# Fitting a nanobody to an archaeal nucleotide pyrophosphohydrolase

A protein surface that mixes nonpolar, polar and acidic side chains sets a binder competing tasks. Covering the nonpolar groups is favorable, but it also strips water from their polar and charged neighbors, which then need new partners. The target here, a nucleotide pyrophosphohydrolase from a Candidatus Bathyarchaeota archaeon, presents such a surface across a mostly helical site.

Target sequence: MSPCTFNEAKRLVRELVKAKGFPDDESALTQKLLWAFVELGEAADAYKKGESWNIISEELVDAIFYILDFIGLVEKTQGIEIDVDKIFLEKWKKNMERPKQYGQRRDIKRQNPSENSIEL

The binder is a nanobody (VHH), with the starting sequence: QVKLQESGGGLVQPGESLTLSCAVSVRFSRNYIVGWYRQAPGKQREMVASILSNGLLFYLDSVKGRFTVSRDNTKNTVKLQMNSLKPEDTAIYYCNANLKQGLGSENYWGQGTQVTVSS

Computed backbone of the complex, before any changes:
């Protein structure tokens, strides 16, 4: 029962797709993303209806399955490697380092002579 | 299996409109996504518009504001209203139903209908 990294979860999802013979060519790319939207919608609906946190969490995990499946299919069809764990950590670090912009939102991304906040 | 039958294609001038229709052999349910794809000569098939099982609509960026997808749950039909047609919209248009199967899905395709926008 070891923790699963995002890359490991991706590999497990791709193994499932292969073992079950689900569509696994470029034509399935868009549809995997669309099903992720459906599962997020199911989670939101469950939340609105007051269903249990376990049910809501299962719908969210289903969305994660489709997201990871999409990433893996991109790797297969484009012949590239996508290191999800590295991307996650890099985005996390970048966002932790971004200065907080409280109360001053007029020019988040514009150039100015004395601009001293971030940008976006 | 799911059978799909398109109609409504043809030859039109730039700026004109067409309505594509697709009869689907099964009742619409939460288990499938329906919509339209197109394939121009020498190009890969691309999604044009989809209706998710929860009712959300998704469009290819180049057709937003010009095309409208809809479905009629009583008649089991999917329609694509195409306004302000441009030569780059010339393609074979395919009706699609994508049926959820566990954590995967399967595609069912119509035979396609040709849309040609002359220049």
């Amino acid at each position: 029962m070891s923790p699963c990294t995002f890359n490991e979860a991706k590999r497990l999802v791709r193994e499932l797709v292969k073992a079950k013979g689900f569509p696994d060519d470029e034509s399935a790319l868009t549809q995997k993303l669309l099903w992720a939207f459906v599962e997020l919608g199911e989670a939101a609906d469950a939340y609105k209806k007051g269903e249990s946190w376990n049910i809501i969490s299962e719908e969210l995990v289903d969305a994660i399955f489709y997201i990871l499946d999409f990433i893996g299919l991109v790797e297969k069809t484009q012949g590239i490697e996508i290191d999800v764990d590295k991307i996650f950590l890099e985005k996390w670090k970048k966002n932790m380092e971004r200065p907080k912009q409280y109360g001053q939102r007029r020019d988040i991304k514009r150039q100015n002579p004395s601009e001293n906040s971030i940008e976006l | 299996q799911v059978k799909l039958q398109e109609s409504g294609g043809g030859l039109v001038q730039p700026g004109e409109s067409l309505t594509l229709s697709c009869a689907v052999s099964v009742r619409f349910s939460r288990n499938y996504i329906v919509g339209w794809y197109r394939q121009a000569p020498g190009k890969q098939r691309e999604m044009v518009a989809s209706i998710l099982s929860n009712g959300l609509l998704f469009y290819l960026d180049s057709v937003k504001g010009r095309f409208t997808v809809s479905r009629d749950n009583t008649k089991n039909t999917v329609k694509l209203q195409m306004n302000s047609l441009k030569p780059e919209d010339t393609a074979i248009y395919y009706c699609n139903a994508n049926l959820k199967q566990g954590l995967g899905s399967e595609n069912y395709w119509g035979q396609g209908t040709q849309v040609t926008v002359s220049s």

Residues are numbered sequentially along each chain, with no antibody numbering scheme. All structures and binding effects below are computed, and none has been checked by experiment. Each mutant is made from the best design so far, the incumbent, and compared with it.

In the starting model, binder I33 in CDR1 and L52 and F58 in CDR2 cover a hydrophobic patch formed by target L34, W35, F37 and V38. Binder Y37 in the framework and N96, N98 and N107 in CDR3 hydrogen-bond to target Q31, while binder R30 and K100 pair with target E42 and E39, respectively.

## 1. L56Y

L56Y is predicted to leave binding essentially unchanged. This CDR2 leucine has no stable contact with the target, whereas tyrosine reaches target F37. The added aromatic contact brings no clear gain, and the starting design remains the incumbent.

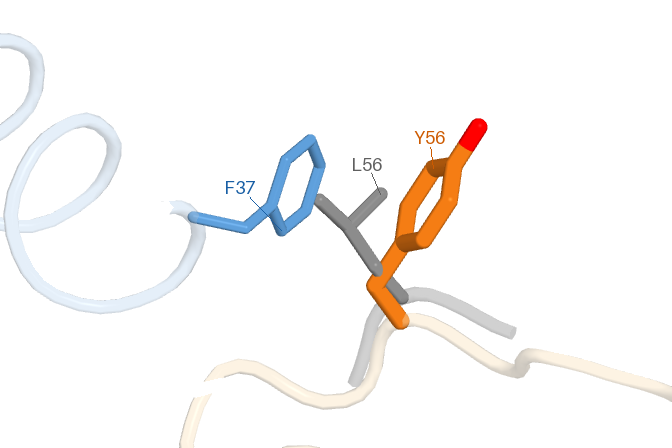
L56Y beside target F37, with the old side chain gray, the new one orange and target residues blue, as in all close-ups. Here and below, any dashes link polar atoms that lie close in one sampled model; some don't hold up in repeat predictions, and the text doesn't count them.

## 2. L52R

L52R is predicted to impair binding severely. In the incumbent, this CDR2 leucine rests against target L34 and V38. The mutant cannot be placed reliably on the target, so its contacts are unknown, but a charged guanidinium group is probably costly to bury against those nonpolar residues.

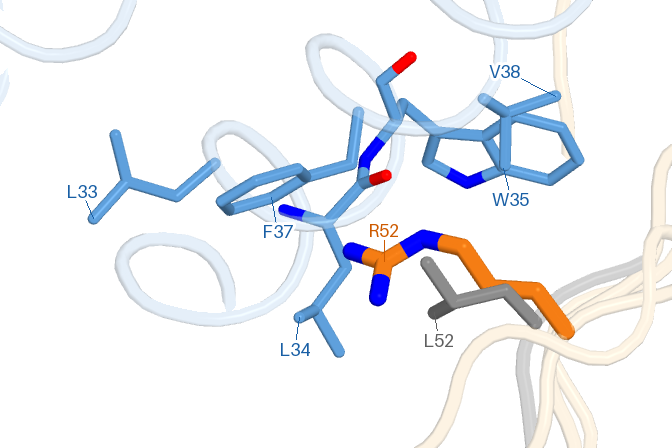
L52R laid onto the incumbent's pose, with target L33, L34, W35, F37 and V38.

## 3. N31K

N31K is predicted to improve binding greatly. The CDR1 asparagine only grazes target W35. Lysine extends along target W35, V38, E39 and E42 and forms salt bridges with E39, E59 and D62. Its construction appears to suit the site, with methylene groups to cross the hydrophobic patch and a terminal positive charge to meet the acids beyond.

Binder N54 and L56 also gain contacts with target F37, although some polar links disappear, including the salt bridge from binder R30 to target E42. This mutant becomes the incumbent.

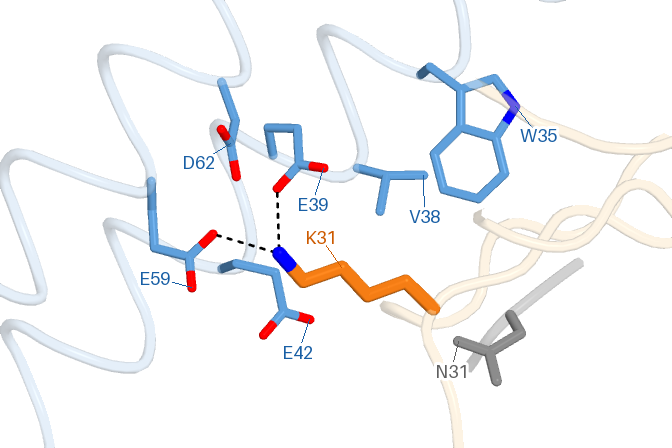
N31K with target W35, V38, E39, E42, E59 and D62.

## 4. N98L

The CDR3 mutation N98L is predicted to impair binding. Both side chains lie against target Q31 and W35, but leucine cannot reproduce the asparagine's hydrogen bond to W35. Nearby, binder N96 loses its bond to target Q31. Since the two side chains are similar in size, the amide's polarity probably matters here.

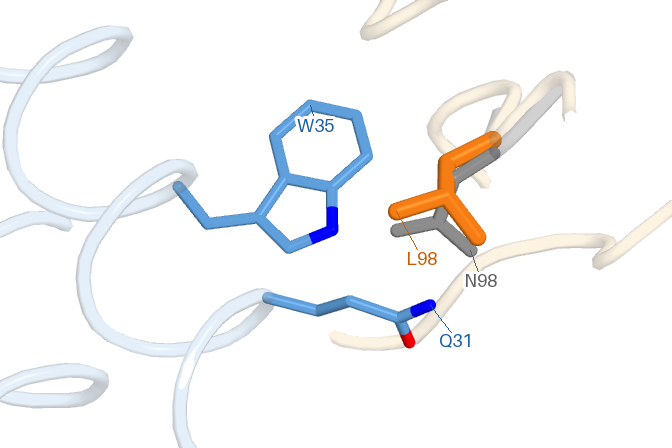
N98L with target Q31 and W35.

## 5. I33A

A large impairment of binding is predicted for I33A. The CDR1 isoleucine spans target L34, W35 and V38, while alanine scarcely reaches W35. Shortening the side chain likely leaves the middle of the hydrophobic patch poorly covered, and binder N54 and F58 also lose contacts with target F37.

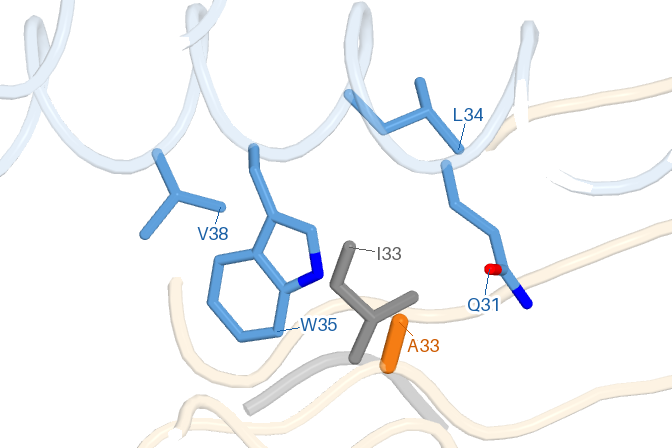
I33A with target Q31, L34, W35 and V38.

## 6. N96A+K100I

Together, N96A+K100I are predicted to impair binding strongly. Alanine removes the hydrogen bond from binder N96 to target Q31. Isoleucine at 100 still touches target W35 but gives up the lysine's salt bridge to target E39 and hydrogen bond to Y66. Both CDR3 mutations remove polar interactions, and their shares of the loss cannot be separated.

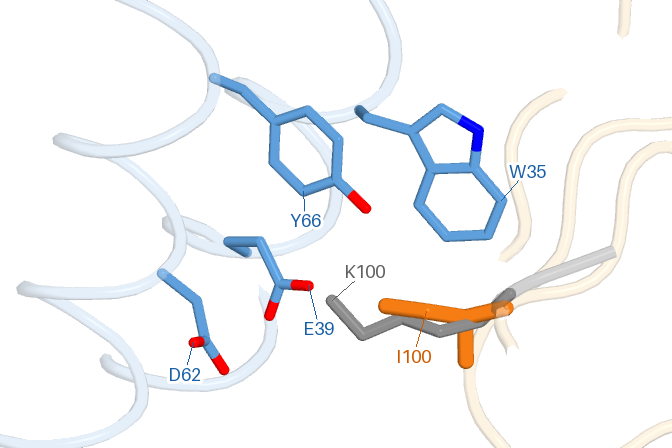
K100I with target W35, E39, D62 and Y66.

## 7. L56I+N98F

L56I+N98F is predicted to impair binding. Isoleucine at 56 loses the contact that leucine now makes with target F37. Phenylalanine at 98 stays against target Q31 but neither lies against W35 nor hydrogen-bonds to it. Either mutation could be responsible.

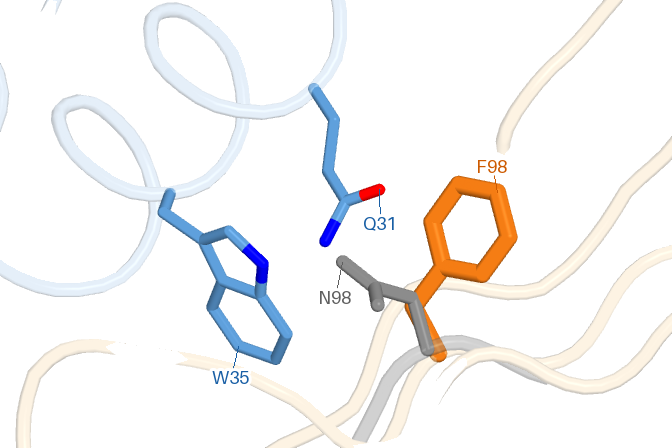
N98F with target Q31 and W35.

## 8. K31N+N98E

For K31N+N98E, the prediction is sharply impaired binding. Asparagine at 31 touches target E42 but makes none of the lysine's salt bridges, while glutamate at 98 hydrogen-bonds to target Q31 and W35. Undoing N31K could account for a large loss by itself, so the result says little about the glutamate.

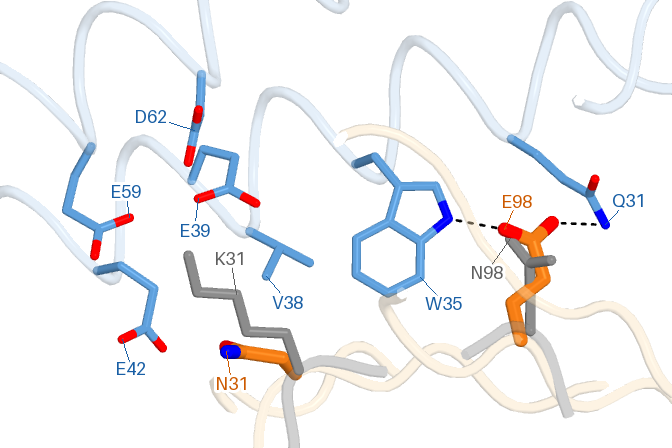
K31N+N98E with target Q31, W35, V38, E39, E42, E59 and D62.

## 9. K31R+Q101P

The pair K31R+Q101P is predicted to impair binding. Arginine preserves the positive charge and the salt bridges to target E39 and E59, exchanging D62 for E42. Proline in CDR3 loses the glutamine's contact with target F22, and the backbone of binder G104 loses its hydrogen bond to target Y66. Proline may distort the loop, so arginine cannot be judged separately.

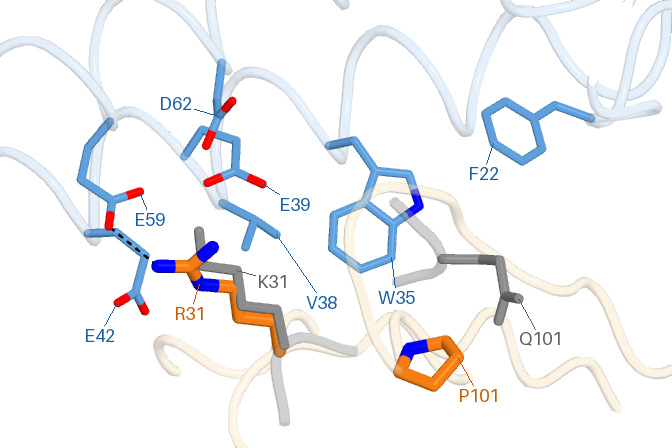
K31R+Q101P with target F22, W35, V38, E39, E42, E59 and D62.

## 10. Y32I+K100H

Y32I+K100H is predicted to impair binding. Position 32 in CDR1 only brushes the target with either side chain. Histidine at 100 remains against target W35 but loses the links to E39 and Y66, as isoleucine does. A shorter, mostly neutral side chain is plausibly a poor substitute for lysine, although Y32I may contribute.

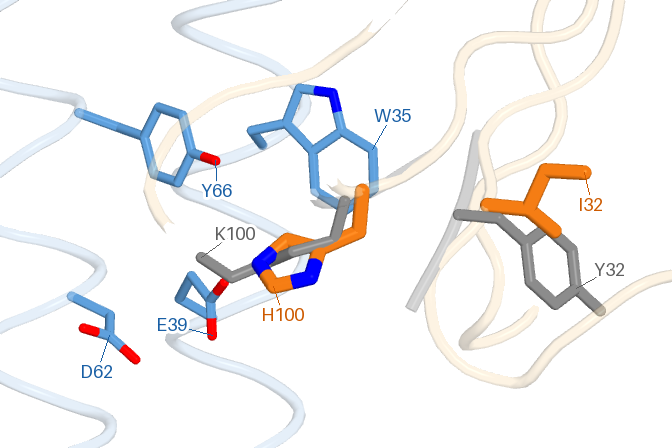
Y32I+K100H with target W35, E39, D62 and Y66.

## 11. K31G

Removing a side chain with K31G is predicted to impair binding. Glycine makes only glancing contact with target W35, V38 and E42, and the salt bridges from this position vanish. Binder K100 picks up a salt bridge to target D62, which may explain why the penalty is smaller than the gap between lysine and the original asparagine.

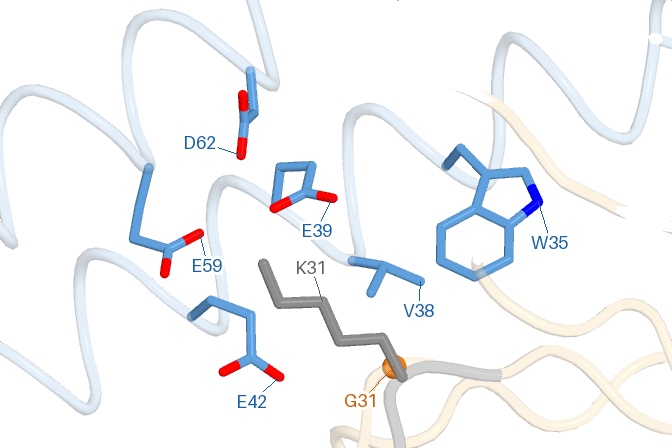
K31G with target W35, V38, E39, E42, E59 and D62.

## 12. S50Y+N54Y

The CDR2 mutations S50Y+N54Y are predicted to impair binding severely. Tyrosine at 50 settles against target L34, which serine hardly reaches. Tyrosine at 54 keeps the hydrogen bond to the backbone of target F37 and adds contact with F37, V38 and G41. These gains do not explain the result, and they show that more contact need not mean better predicted binding.

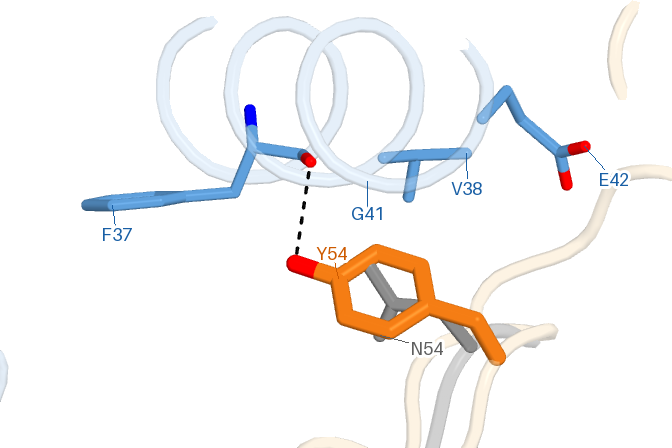
N54Y with target F37, V38, G41 and E42.

## 13. L99Y

L99Y is predicted to impair binding greatly. Neither residue at this CDR3 position does more than graze target W35, so the effect is probably indirect. In the mutant, binder K31 loses its contacts with target W35 and E42 and its salt bridge to E39. Binder R30 pairs with E42 again but also approaches the like charge of target K49.

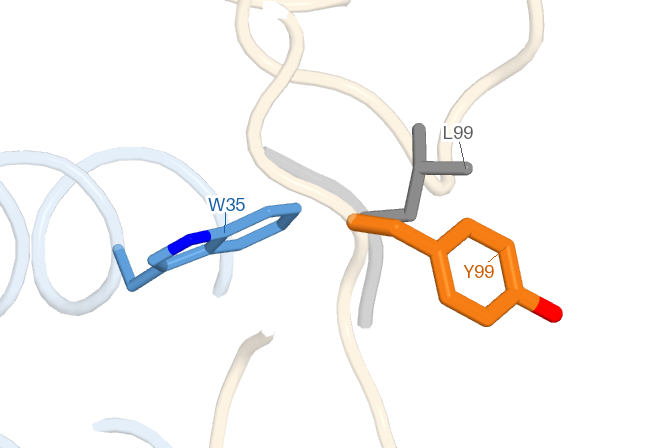
L99Y with target W35.

## 14. I33M

I33M is predicted to improve binding. Methionine keeps the isoleucine's contacts with target L34 and W35 and reaches Q31 in place of V38. Taken with I33A, this suggests that the position needs nonpolar bulk and that a flexible, unbranched chain fits it better.

Elsewhere, binder Y37 gains contact with target S27 and a hydrogen bond to its backbone, while binder K31 trades salt bridges to target E39 and E59 for one to E42. The incumbent now carries N31K+I33M.

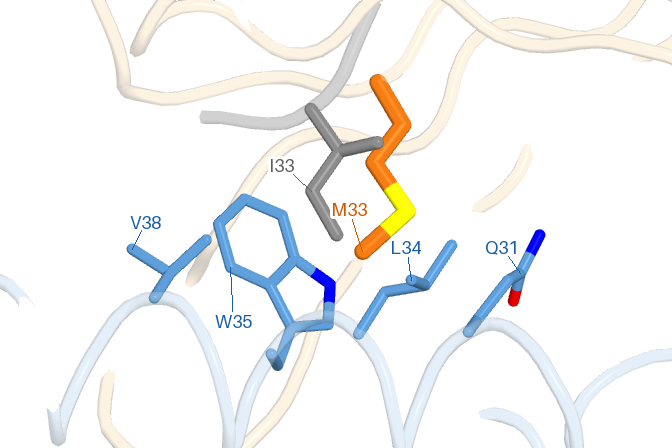
I33M with target Q31, L34, W35 and V38.

## 15. S29D+L56Y

In combination, S29D+L56Y are predicted to improve binding. Position 29 in CDR1 has no persistent target contact as serine or aspartate, and position 56 meets target F37 as leucine or tyrosine, so the contacts offer no clear explanation. L56Y alone is neutral in the starting design, but the background has since changed, and neither mutation can take the credit. Both join the incumbent.

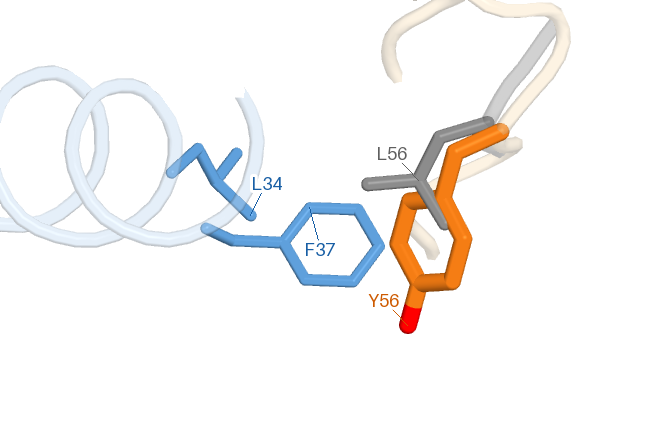
L56Y with target L34 and F37.

## 16. S105T

S105T is predicted to impair binding. Serine and threonine both touch target W35, but the neighboring CDR3 contacts shift. Binder L103 leaves target L16, and the backbone hydrogen bond to target Y66 passes from binder G104 to L103. The added methyl group may push the loop into a less favorable shape.

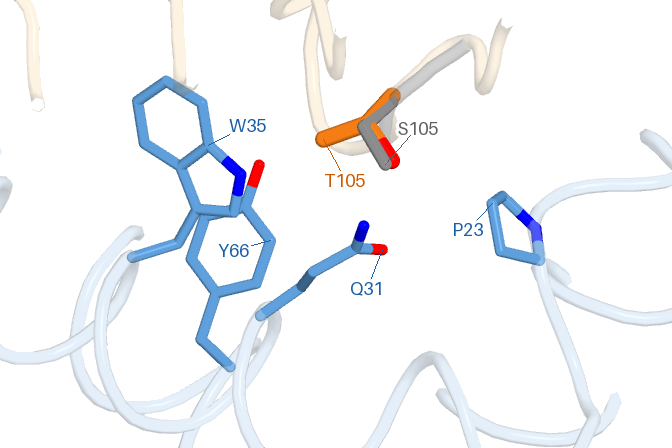
S105T with target P23, Q31, W35 and Y66.

## 17. F58I

With F58I, binding is predicted to be greatly impaired. The CDR2 phenylalanine covers target T30 and L34, whereas isoleucine reaches only L34. Framework contacts also disappear, between binder Y37 and target S27 and between binder M47 and target Q31. Hydrophobicity alone seems insufficient without the ring's breadth.

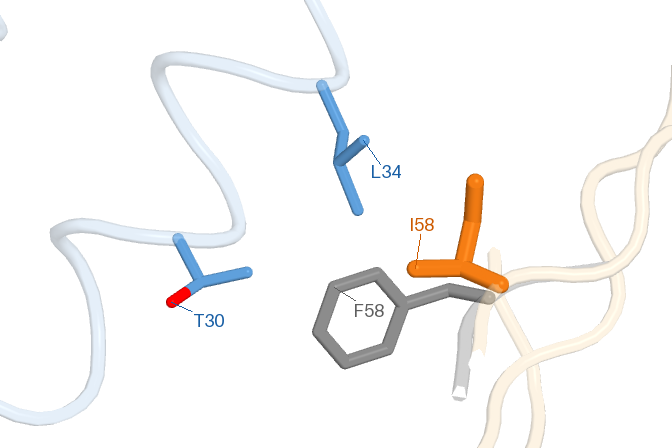
F58I with target T30 and L34.

## 18. N98F

On its own, N98F is predicted to impair binding strongly. In this incumbent the asparagine hydrogen-bonds to target Q31 and W35, and phenylalanine merely leans against Q31. Binder K31 also loses contact with target W35. As with N98L, the likely cost is covering polar target groups without supplying a partner for them.

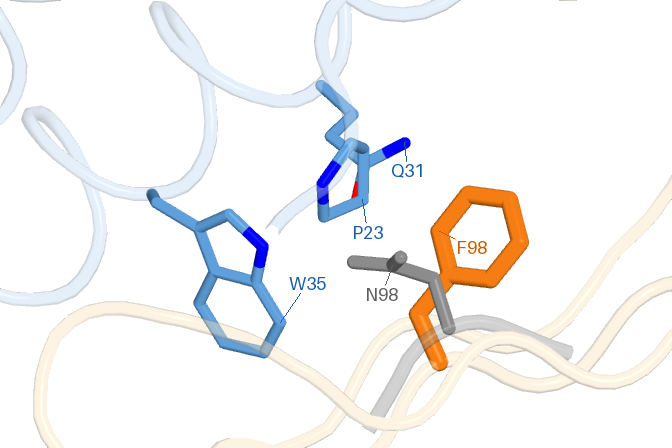
N98F with target P23, Q31 and W35.

## 19. K31W+G102F

K31W+G102F is predicted to impair binding severely. In the incumbent's model, binder K31 lies along target W35 and pairs with E39 and E42, while binder G102 in CDR3 just brushes target Y66. No reliable binding pose emerges for the mutant. Lost charge, added bulk and reduced loop flexibility are all possible causes.

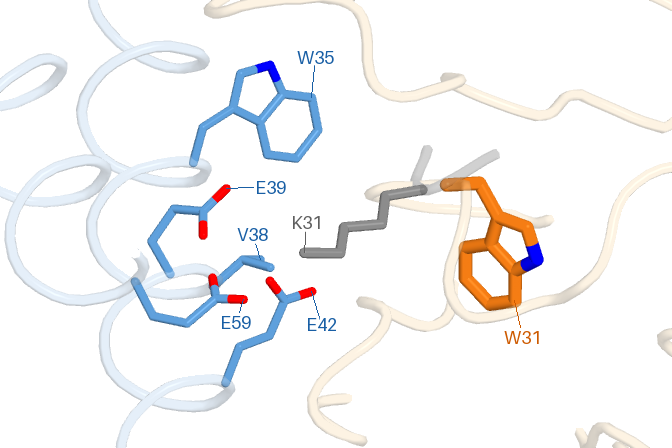
K31W with target W35, V38, E39, E42 and E59.

## The resulting design

The best design is mutant 15, which carries S29D+N31K+I33M+L56Y. These mutations together are predicted to improve binding greatly over the start, and the interface is modeled with confidence.

Final sequence: QVKLQESGGGLVQPGESLTLSCAVSVRFDRKYMVGWYRQAPGKQREMVASILSNGYLFYLDSVKGRFTVSRDNTKNTVKLQMNSLKPEDTAIYYCNANLKQGLGSENYWGQGTQVTVSS

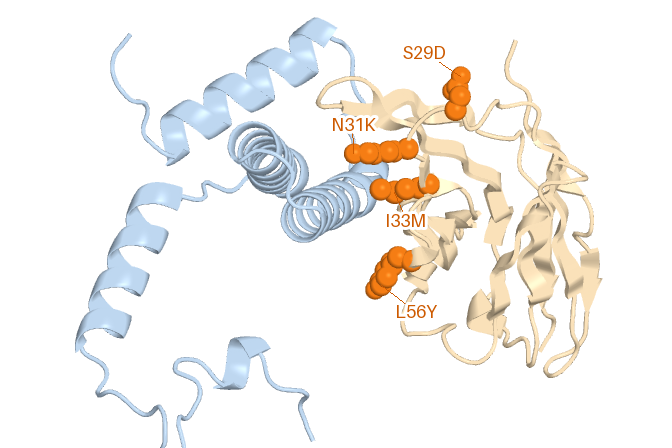
The whole final complex, with the target pale blue, the binder pale orange and the side chains that differ from the start as orange spheres.

## What this target wants from a binder

The predictions favor long, positively charged side chains where the target's hydrophobic patch meets its acids. Lysine at binder position 31 gives the largest predicted gain, crossing target W35 to reach E39 and E42 in the final model. Binder K100 plays a similar part, although its replacements occur only in double mutants.

Over the patch itself, the models prefer substantial nonpolar side chains on the binder: methionine at 33, leucine at 52 and phenylalanine at 58. Either leucine or tyrosine at 56 can meet target F37. Around target Q31 and W35 they favor hydrogen-bonding partners, most clearly asparagine at binder 98, with binder Y37, N96 and N107 completing the network.

The changes to avoid, according to these predictions, are removing the charge at binder 31, introducing arginine at 52, shrinking 33 or 58, and making 98 nonpolar. Extra bulk also fares poorly at 99, at 105, and at 50 and 54 together, even where it preserves or extends contact with the target.